# Refining a nanobody against an Lrp/AsnC family regulator

The target is an Lrp/AsnC family transcriptional regulator from a Candidatus Bathyarchaeota archaeon.

Target sequence: MFSMRIQETEKLNGDSSKNIILGINLLTAFVFIRVEMDAVSRVASQIMKIEGVEEAYEVTGDIDVIAKISARNMDDLTKIIFRIREIEGVQGTDTRIVLVSHLR

Starting nanobody, numbered sequentially along the chain: QVQLQESGGGLVQAGGSLKLSCTASGLTLSNYNMGWFRQIARKKREFVASIAAAGGYTNYLDSVKGRFIISRDDAKNTLYLQMNSLKPEDTAVYYCAAISPSGWDKRPEAYQYWGQGTQVTVSS

Predicted structure:
Amino acid sequence: MFSMRIQETEKLNGDSSKNIILGINLLTAFVFIRVEMDAVSRVASQIMKIEGVEEAYEVTGDIDVIAKISARNMDDLTKIIFRIREIEGVQGTDTRIVLVSHLR
Amino acid sequence: QVQLQESGGGLVQAGGSLKLSCTASGLTLSNYNMGWFRQIARKKREFVASIAAAGGYTNYLDSVKGRFIISRDDAKNTLYLQMNSLKPEDTAVYYCAAISPSGWDKRPEAYQYWGQGTQVTVSS
Repeated sequence: MFSMRIQETEKLNGDSSKNIILGINLLTAFVFIRVEMDAVSRVASQIMKIEGVEEAYEVTGDIDVIAKISARNMDDLTKIIFRIREIEGVQGTDTRIVLVSHLR
Repeated sequence: QVQLQESGGGLVQAGGSLKLSCTASGLTLSNYNMGWFRQIARKKREFVASIAAAGGYTNYLDSVKGRFIISRDDAKNTLYLQMNSLKPEDTAVYYCAAISPSGWDKRPEAYQYWGQGTQVTVSS
């Protein structure tokens, strides 16, 4: 049930609007990432280089980075999670798969 | 009642190999991310290797990468650690541990279930 053109996605605001118009339903997840001290910005930058990572945020608290990721299926989503784990300085991850989105 | 039971430890000369096993009862291994940790006397437990519930993806401590191989047999509900090219520095008590499939962590504090440990001693 997935078909998407890069050119068409660039014309739209917001990922969910692009996905609905093209008839594509991507799996979305948020990855909560714990990073060793003094590596947070470097790790966040490296996370953004991974295909399928939409956003990465350096946050306060016990978690250091939150990444929004998307993929066409669970296998590809899992591959993104494992690529994040392989980045030097990543000490832990916890993943929340989105069941329902409430977007403007 | 959940139990993880390690076996296969022992005494081996440097350069040798050992294969550790961890048999689970009261939990289904394929529903968990599994890990091996080791503890040298008077030190904290150190992450050694992990294998994911989904996809079988692995992660290793840098100093054991290429020498140790984590695997599992879901039909036997058993986790393995093949340890090759062993060094005296690998001497430790080895523990298997389980964490929720949503999570992965190098911290031992994040793991829910633990085995009792098996001693590995590598003589020079």

Every structure and binding effect described here is computed rather than measured.

## Step 1: N33F

Problem: Does predicted binding get worse or better with N33F?

Solution: Much worse, most likely. The binder's Asn33, in CDR1, only grazes target Arg85, and with phenylalanine there the model finds no reliable pose. The ring may be too bulky for this spot. The starting design remains the current lead.

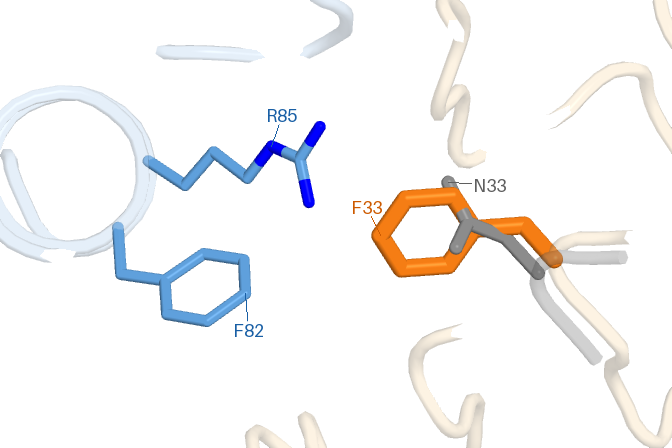
N33F near target Phe82 and Arg85, with the old side chain gray, the new one orange and target residues blue. Each close-up shows one of several predicted models, with close polar atoms joined by dashes; the text goes by what most predictions agree on, which may be fewer bonds.

## Step 2: D105I

Problem: Is the predicted effect of D105I on affinity positive, negative or null?

Solution: Strongly negative. Asp105, in the binder's CDR3, forms a salt bridge with target Arg34 and rests against target Gly92. Isoleucine cannot pair with a charge, which may explain why no dependable complex emerges. Asp105 stays.

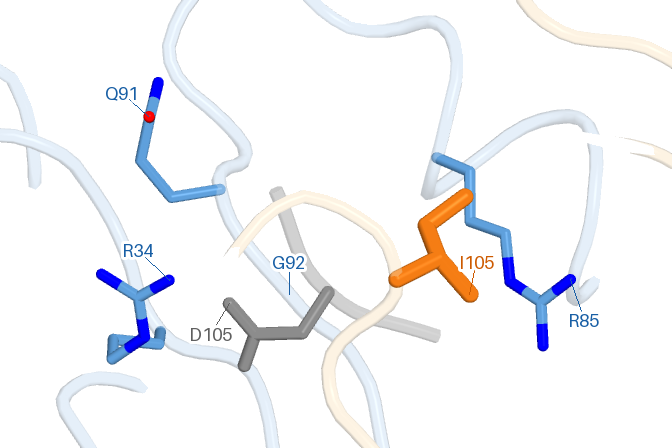
D105I laid onto the earlier pose, with target Arg34, Gln91 and Gly92.

## Step 3: G103E

Problem: Following G103E, how does the binder compare with the current lead?

Solution: It is predicted to bind better. In CDR3, Gly103 merely brushes target Arg85, Thr93 and Asp94, whereas glutamate packs against Asp94. The added contact seems to outweigh having two negative charges close together. This variant becomes the current lead.

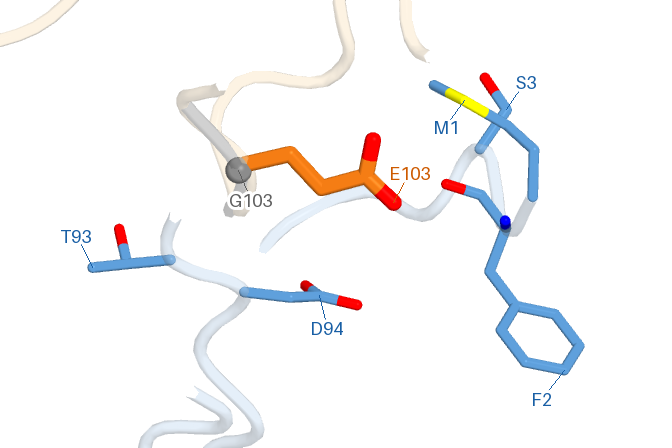
G103E near target Thr93 and Asp94, with the old binder laid onto the new pose.

## Step 4: Y57I, S100G, A110G

Problem: Will Y57I, S100G and A110G let the binder engage the target more strongly?

Solution: No, less strongly, by prediction. Isoleucine at CDR2 position 57 still touches target Phe82, as tyrosine does, while CDR3 positions 100 and 110 make no lasting target contact either way. Losing an aromatic ring or loosening the loop with glycines could be responsible. None is kept.

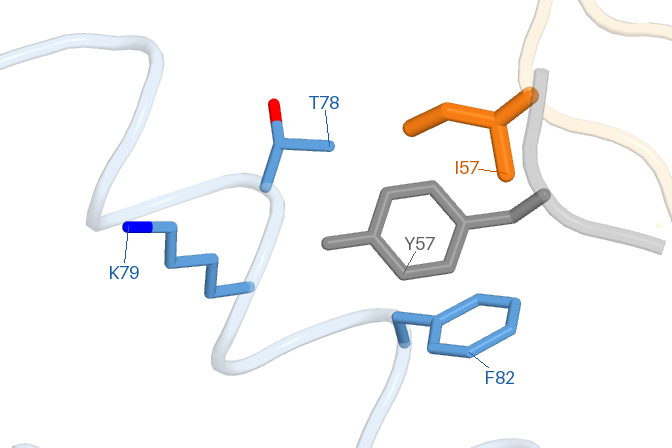
Y57I with target Thr78, Lys79 and Phe82.

## Step 5: W104E, K106N

Problem: What is the likely effect of W104E with K106N?

Solution: Likely a large loss in binding. CDR3's Trp104 lies against target Arg85, Val90, Gln91 and Gly92 and forms a backbone hydrogen bond with Thr93. Its neighbour Lys106 touches target Gln91 and bonds to it backbone to backbone. The variant has no credible pose, plausibly because glutamate cannot replace the broad indole ring, though the substitutions are not separated. Both are dropped.

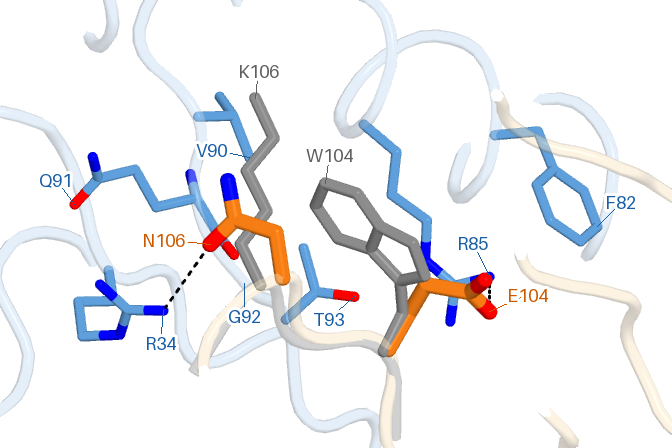
W104E and K106N with target Arg85 and Val90 through Thr93.

## Step 6: A52F, R107D

Problem: Is binding expected to get worse or better with A52F and R107D?

Solution: Worse, most likely. CDR2's Ala52 touches target Phe82; phenylalanine meets target Thr78 and Arg85 instead, and the pose shifts. CDR3's Arg107 packs against target Arg34 despite their like charges, while aspartate hardly reaches it. Crowding or lost packing could each contribute. The current lead stands.

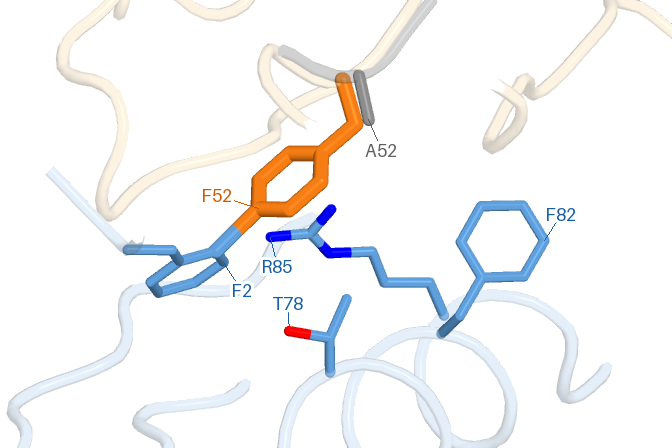
A52F with target Thr78, Phe82 and Arg85.

## Step 7: N31D, D105V

Problem: Is the modelled effect of N31D and D105V positive, negative or null?

Solution: Strongly negative. No reliable pose is found. CDR1's Asn31 has no stable target contact to lose, so suspicion falls on binder Val105, which, like isoleucine, cannot form the salt bridge to target Arg34. Neither is retained.

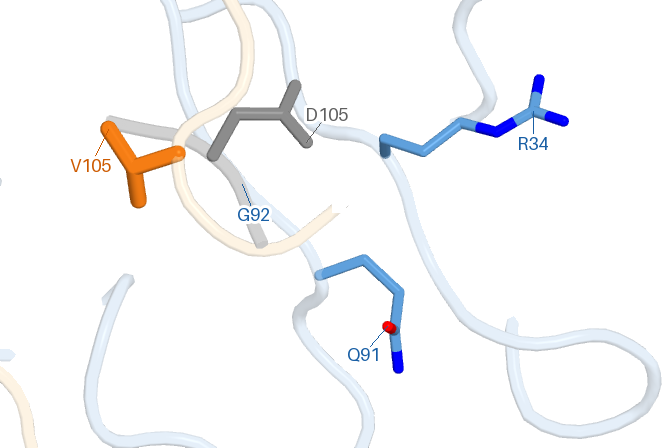
D105V with target Arg34, Gln91 and Gly92.

## Step 8: S102N, E103R

Problem: Following S102N and E103R, how does the binder compare with the current lead?

Solution: It is expected to bind better. CDR3's Asn102 keeps serine's hydrogen bond to target Asp94 and its backbone pairing with target Thr95, and adds another bond to the Thr95 backbone. Binder Arg103 still packs against Asp94, now without a like charge. Either change could help, and both enter the current lead.

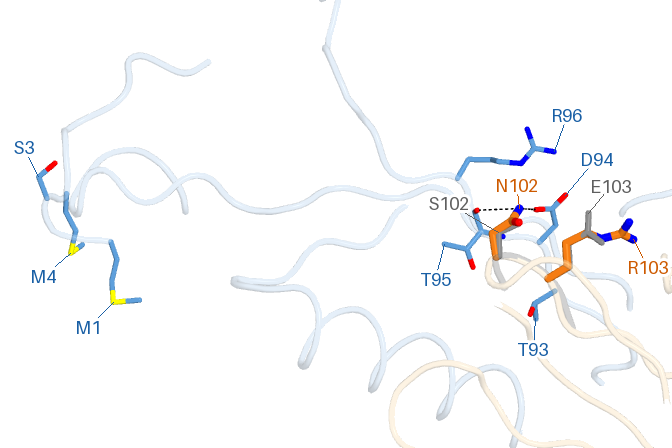
S102N and E103R with target Thr93 through Arg96.

## Step 9: A52Y, Y57L, R107Q

Problem: Will A52Y, Y57L and R107Q let the binder engage the target more strongly?

Solution: No, less strongly in the model. Binder Tyr52 keeps contact with target Phe82 and gains packing and a hydrogen bond with target Arg85. The binder's Leu57 and Gln107 still touch target Phe82 and Arg34, respectively. These contacts look favorable and do not explain the loss. All three are discarded.

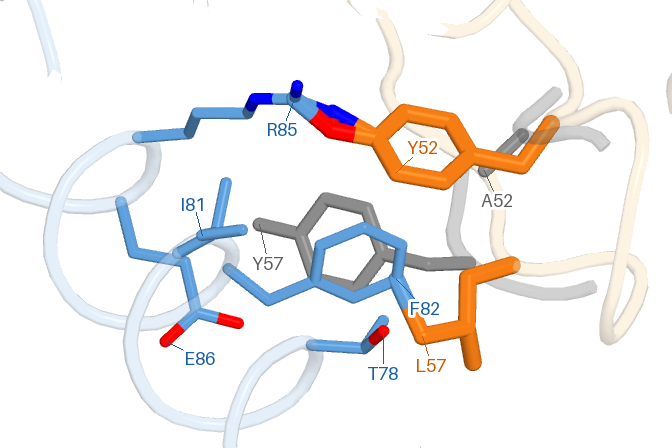
A52Y and Y57L with target Phe82, Arg85 and Glu86.

## Step 10: W104V

Problem: What is the likely effect of W104V?

Solution: Likely a large loss in binding. Valine keeps the contact with target Arg85 and the backbone bond to Thr93, but no longer covers Val90, Gln91 or Gly92. Binder Ala52 also loses target Phe82, and binder Asn102 loses its extra bond to target Thr95. The tryptophan appears to seat the wider interface, and it stays.

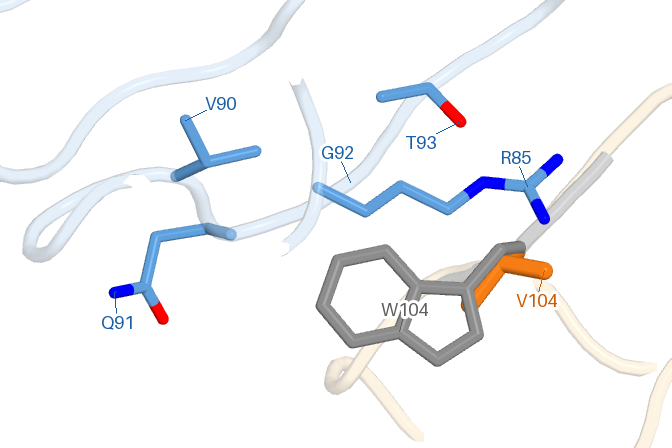
W104V with target Arg85 and Val90 through Thr93.

## Step 11: Y57F, D105E

Problem: Does predicted binding get worse or better with Y57F and D105E?

Solution: Most likely neither. Binder Phe57 extends its packing from target Phe82 to Arg85 and Glu86. Binder Glu105 preserves the salt bridge to target Arg34 but leaves Gly92, and the extra bond from binder Asn102 disappears. Gains and losses may cancel. The current lead is unchanged.

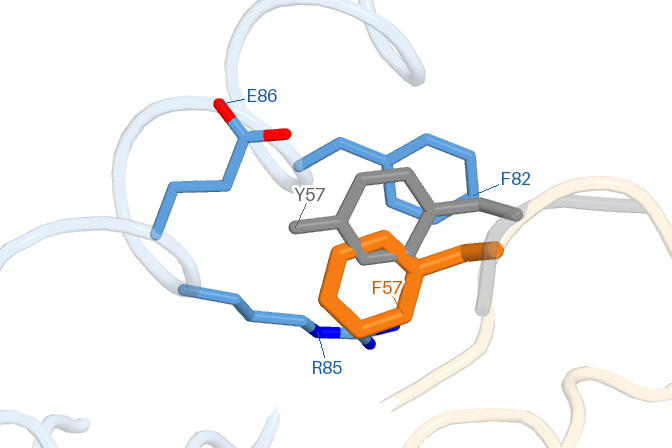
Y57F with target Phe82, Arg85 and Glu86.

## Step 12: N33V, R103N, K106R

Problem: Is the computed effect of N33V, R103N and K106R positive, negative or null?

Solution: Strongly negative. Binder Val33 gives up a faint contact with target Arg85, while the binder's Asn103 and Arg106 keep their contacts with target Asp94 and Gln91. Binder Asn102 loses its extra bond to target Thr95. Such small differences do not fully account for the drop. None is kept.

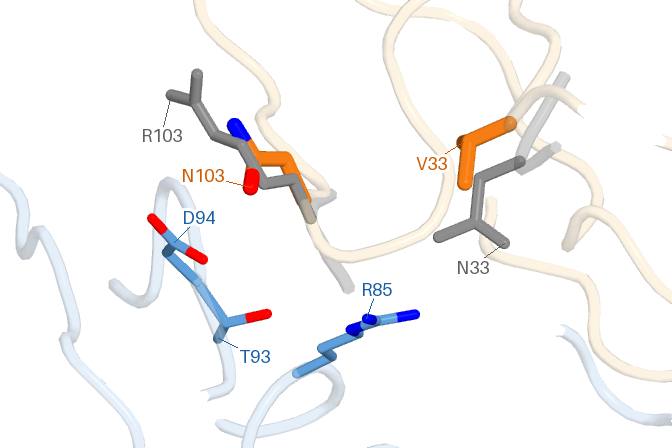
R103N and N33V with target Arg85, Thr93 and Asp94.

## Step 13: N33A, A52G, Y57F

Problem: Following N33A, A52G and Y57F, how does the binder compare with the current lead?

Solution: It is predicted to bind better. The binder's Ala33 and Gly52 no longer make regular target contact, while its Phe57 packs against target Arg85 as well as Phe82. Smaller neighbours may let the ring settle against this helix, though no substitution can be credited alone. All three join the current lead.

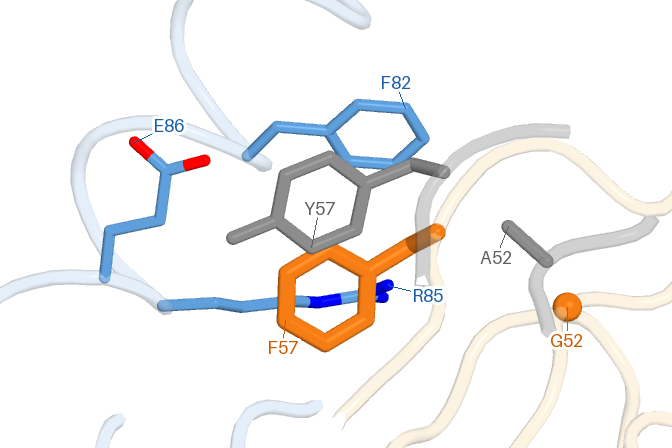
Y57F and A52G with target Phe82, Arg85 and Glu86.

## Step 14: G56S, R103K, K106L

Problem: Will G56S, R103K and K106L let the binder engage the target more strongly?

Solution: No, the prediction is for weaker binding. CDR2's Ser56 loses glycine's light touch on target Phe82, and the pose moves. Binder Lys103 still meets target Asp94, and binder Leu106 adds packing to the backbone bond with target Gln91. The cause is unclear, and the set is dropped.

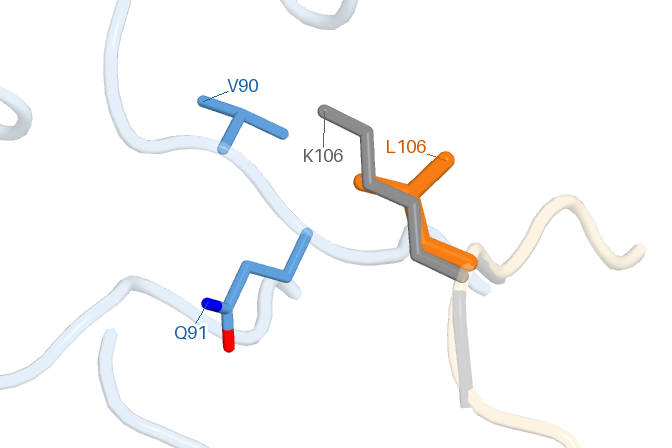
K106L with target Val90 and Gln91.

## Step 15: R103Q, W104L, K106Q

Problem: What is the likely effect of R103Q, W104L and K106Q?

Solution: Likely a large loss in binding. These CDR3 positions normally cover target Arg85 and the stretch from Val90 to Asp94, and the variant finds no dependable pose. Given step 10, replacing tryptophan with a smaller side chain is the most plausible cause. The current lead holds.

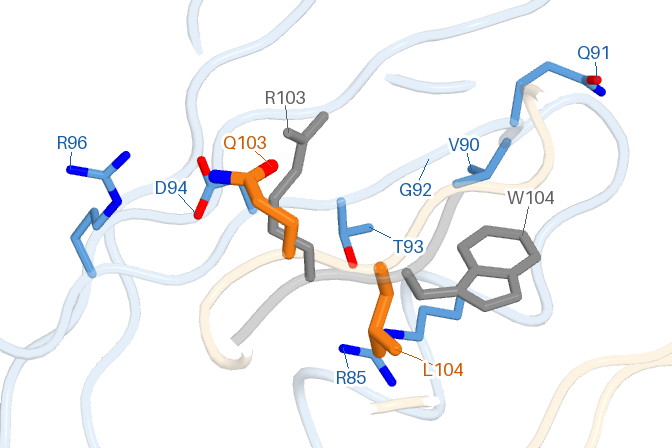
W104L and R103Q laid onto the earlier pose, with target Arg85 and Val90 through Asp94.

## Step 16: F57Y, N102W, D105H

Problem: Is binding expected to get worse or better with F57Y, N102W and D105H?

Solution: Much worse, most likely. No credible pose remains. The binder has accommodated Tyr57 before, which points toward the other two substitutions. Tryptophan may crowd the site where binder Asn102 bonds to target Asp94 and Thr95, and histidine lacks the negative charge for target Arg34. None is carried forward.

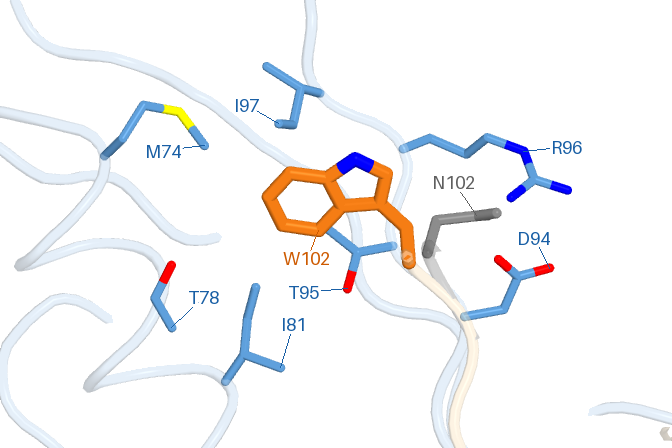
N102W with target Asp94, Thr95 and Arg96.

## Step 17: R103K

Problem: Is the predicted effect of R103K positive, negative or null?

Solution: Essentially null. Lysine packs against target Asp94 just as arginine does, so either long, positive side chain seems to serve. This suggests that the loss in step 14 comes from its other substitutions. The binder keeps Arg103.

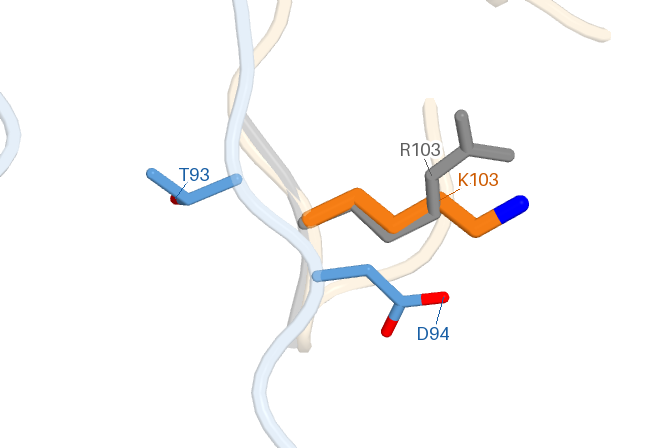
R103K with target Thr93 and Asp94.

## Step 18: R107E

Problem: Following R107E, how does the binder compare with the current lead?

Solution: It is predicted to bind worse. Glutamate removes the like-charge pairing with target Arg34 and still packs against it, but forms no salt bridge. The contacts leave the loss unexplained, although arginine's flat guanidinium group may suit this spot. The binder keeps Arg107.

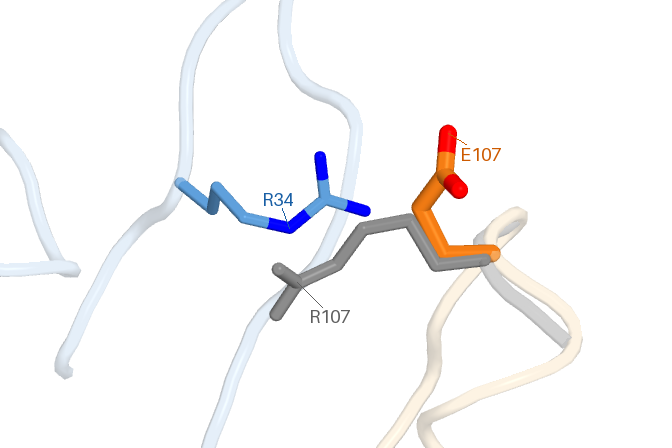
R107E with target Arg34.

## Step 19: Q112E

Problem: Will Q112E let the binder engage the target more strongly?

Solution: No, about as strongly, by prediction. Neither glutamine nor glutamate at this CDR3 position makes lasting target contact, so the new charge probably has little to act on. The substitution is not adopted.

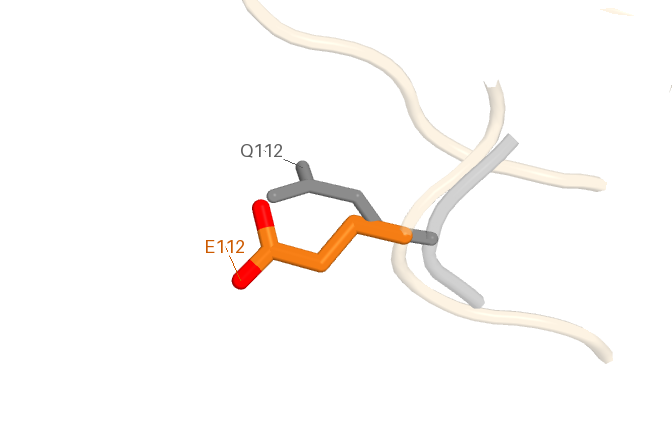
Q112E, with no target residue close enough to be drawn.

## The final design

The best design comes from step 13 and carries N33A, A52G, Y57F, S102N and G103R. It has a confidently modelled interface and is predicted to bind far better than the starting nanobody.

Final sequence: QVQLQESGGGLVQAGGSLKLSCTASGLTLSNYAMGWFRQIARKKREFVASIGAAGGFTNYLDSVKGRFIISRDDAKNTLYLQMNSLKPEDTAVYYCAAISPNRWDKRPEAYQYWGQGTQVTVSS

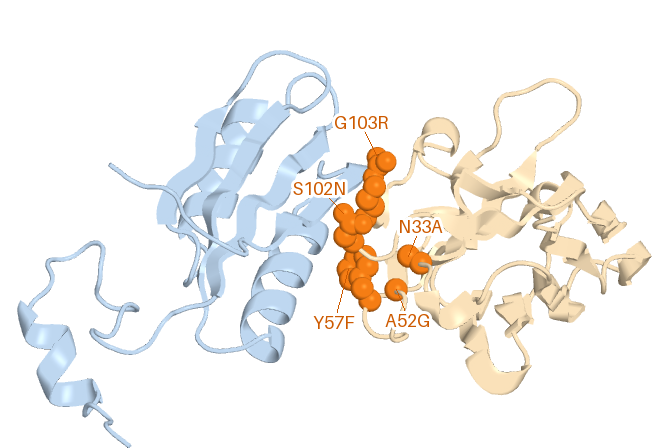
The final complex, with the target pale blue, the binder pale orange and side chains that differ from the start as orange spheres.

## What this target wants from a binder

The predictions favor a CDR3 that pairs backbone to backbone with the target strand at Gln91, Thr93 and Thr95. Two binder side chains appear central: tryptophan at 104, spanning target Arg85 and Val90 through Gly92, and an acid at 105, bridging to target Arg34. Aspartate serves there, and glutamate seems tolerated.

Around target Asp94, they favor a small hydrogen-bonding residue at binder position 102, asparagine in the best design, and a long side chain at 103, preferably arginine or lysine. Against the target helix bearing Phe82 and Arg85, they favor an aromatic ring at binder position 57, with small residues at 33 and 52. Binder Lys106 and Arg107 are best retained, since every variant replacing either fares worse, although only 107 is tested alone.

The changes to avoid in the binder are shrinking Trp104, removing the negative charge at 105 and adding bulk at 33, and probably at 52 or 102. Reversing the charge at 107 is also disfavored, however inviting the nearby target arginine looks.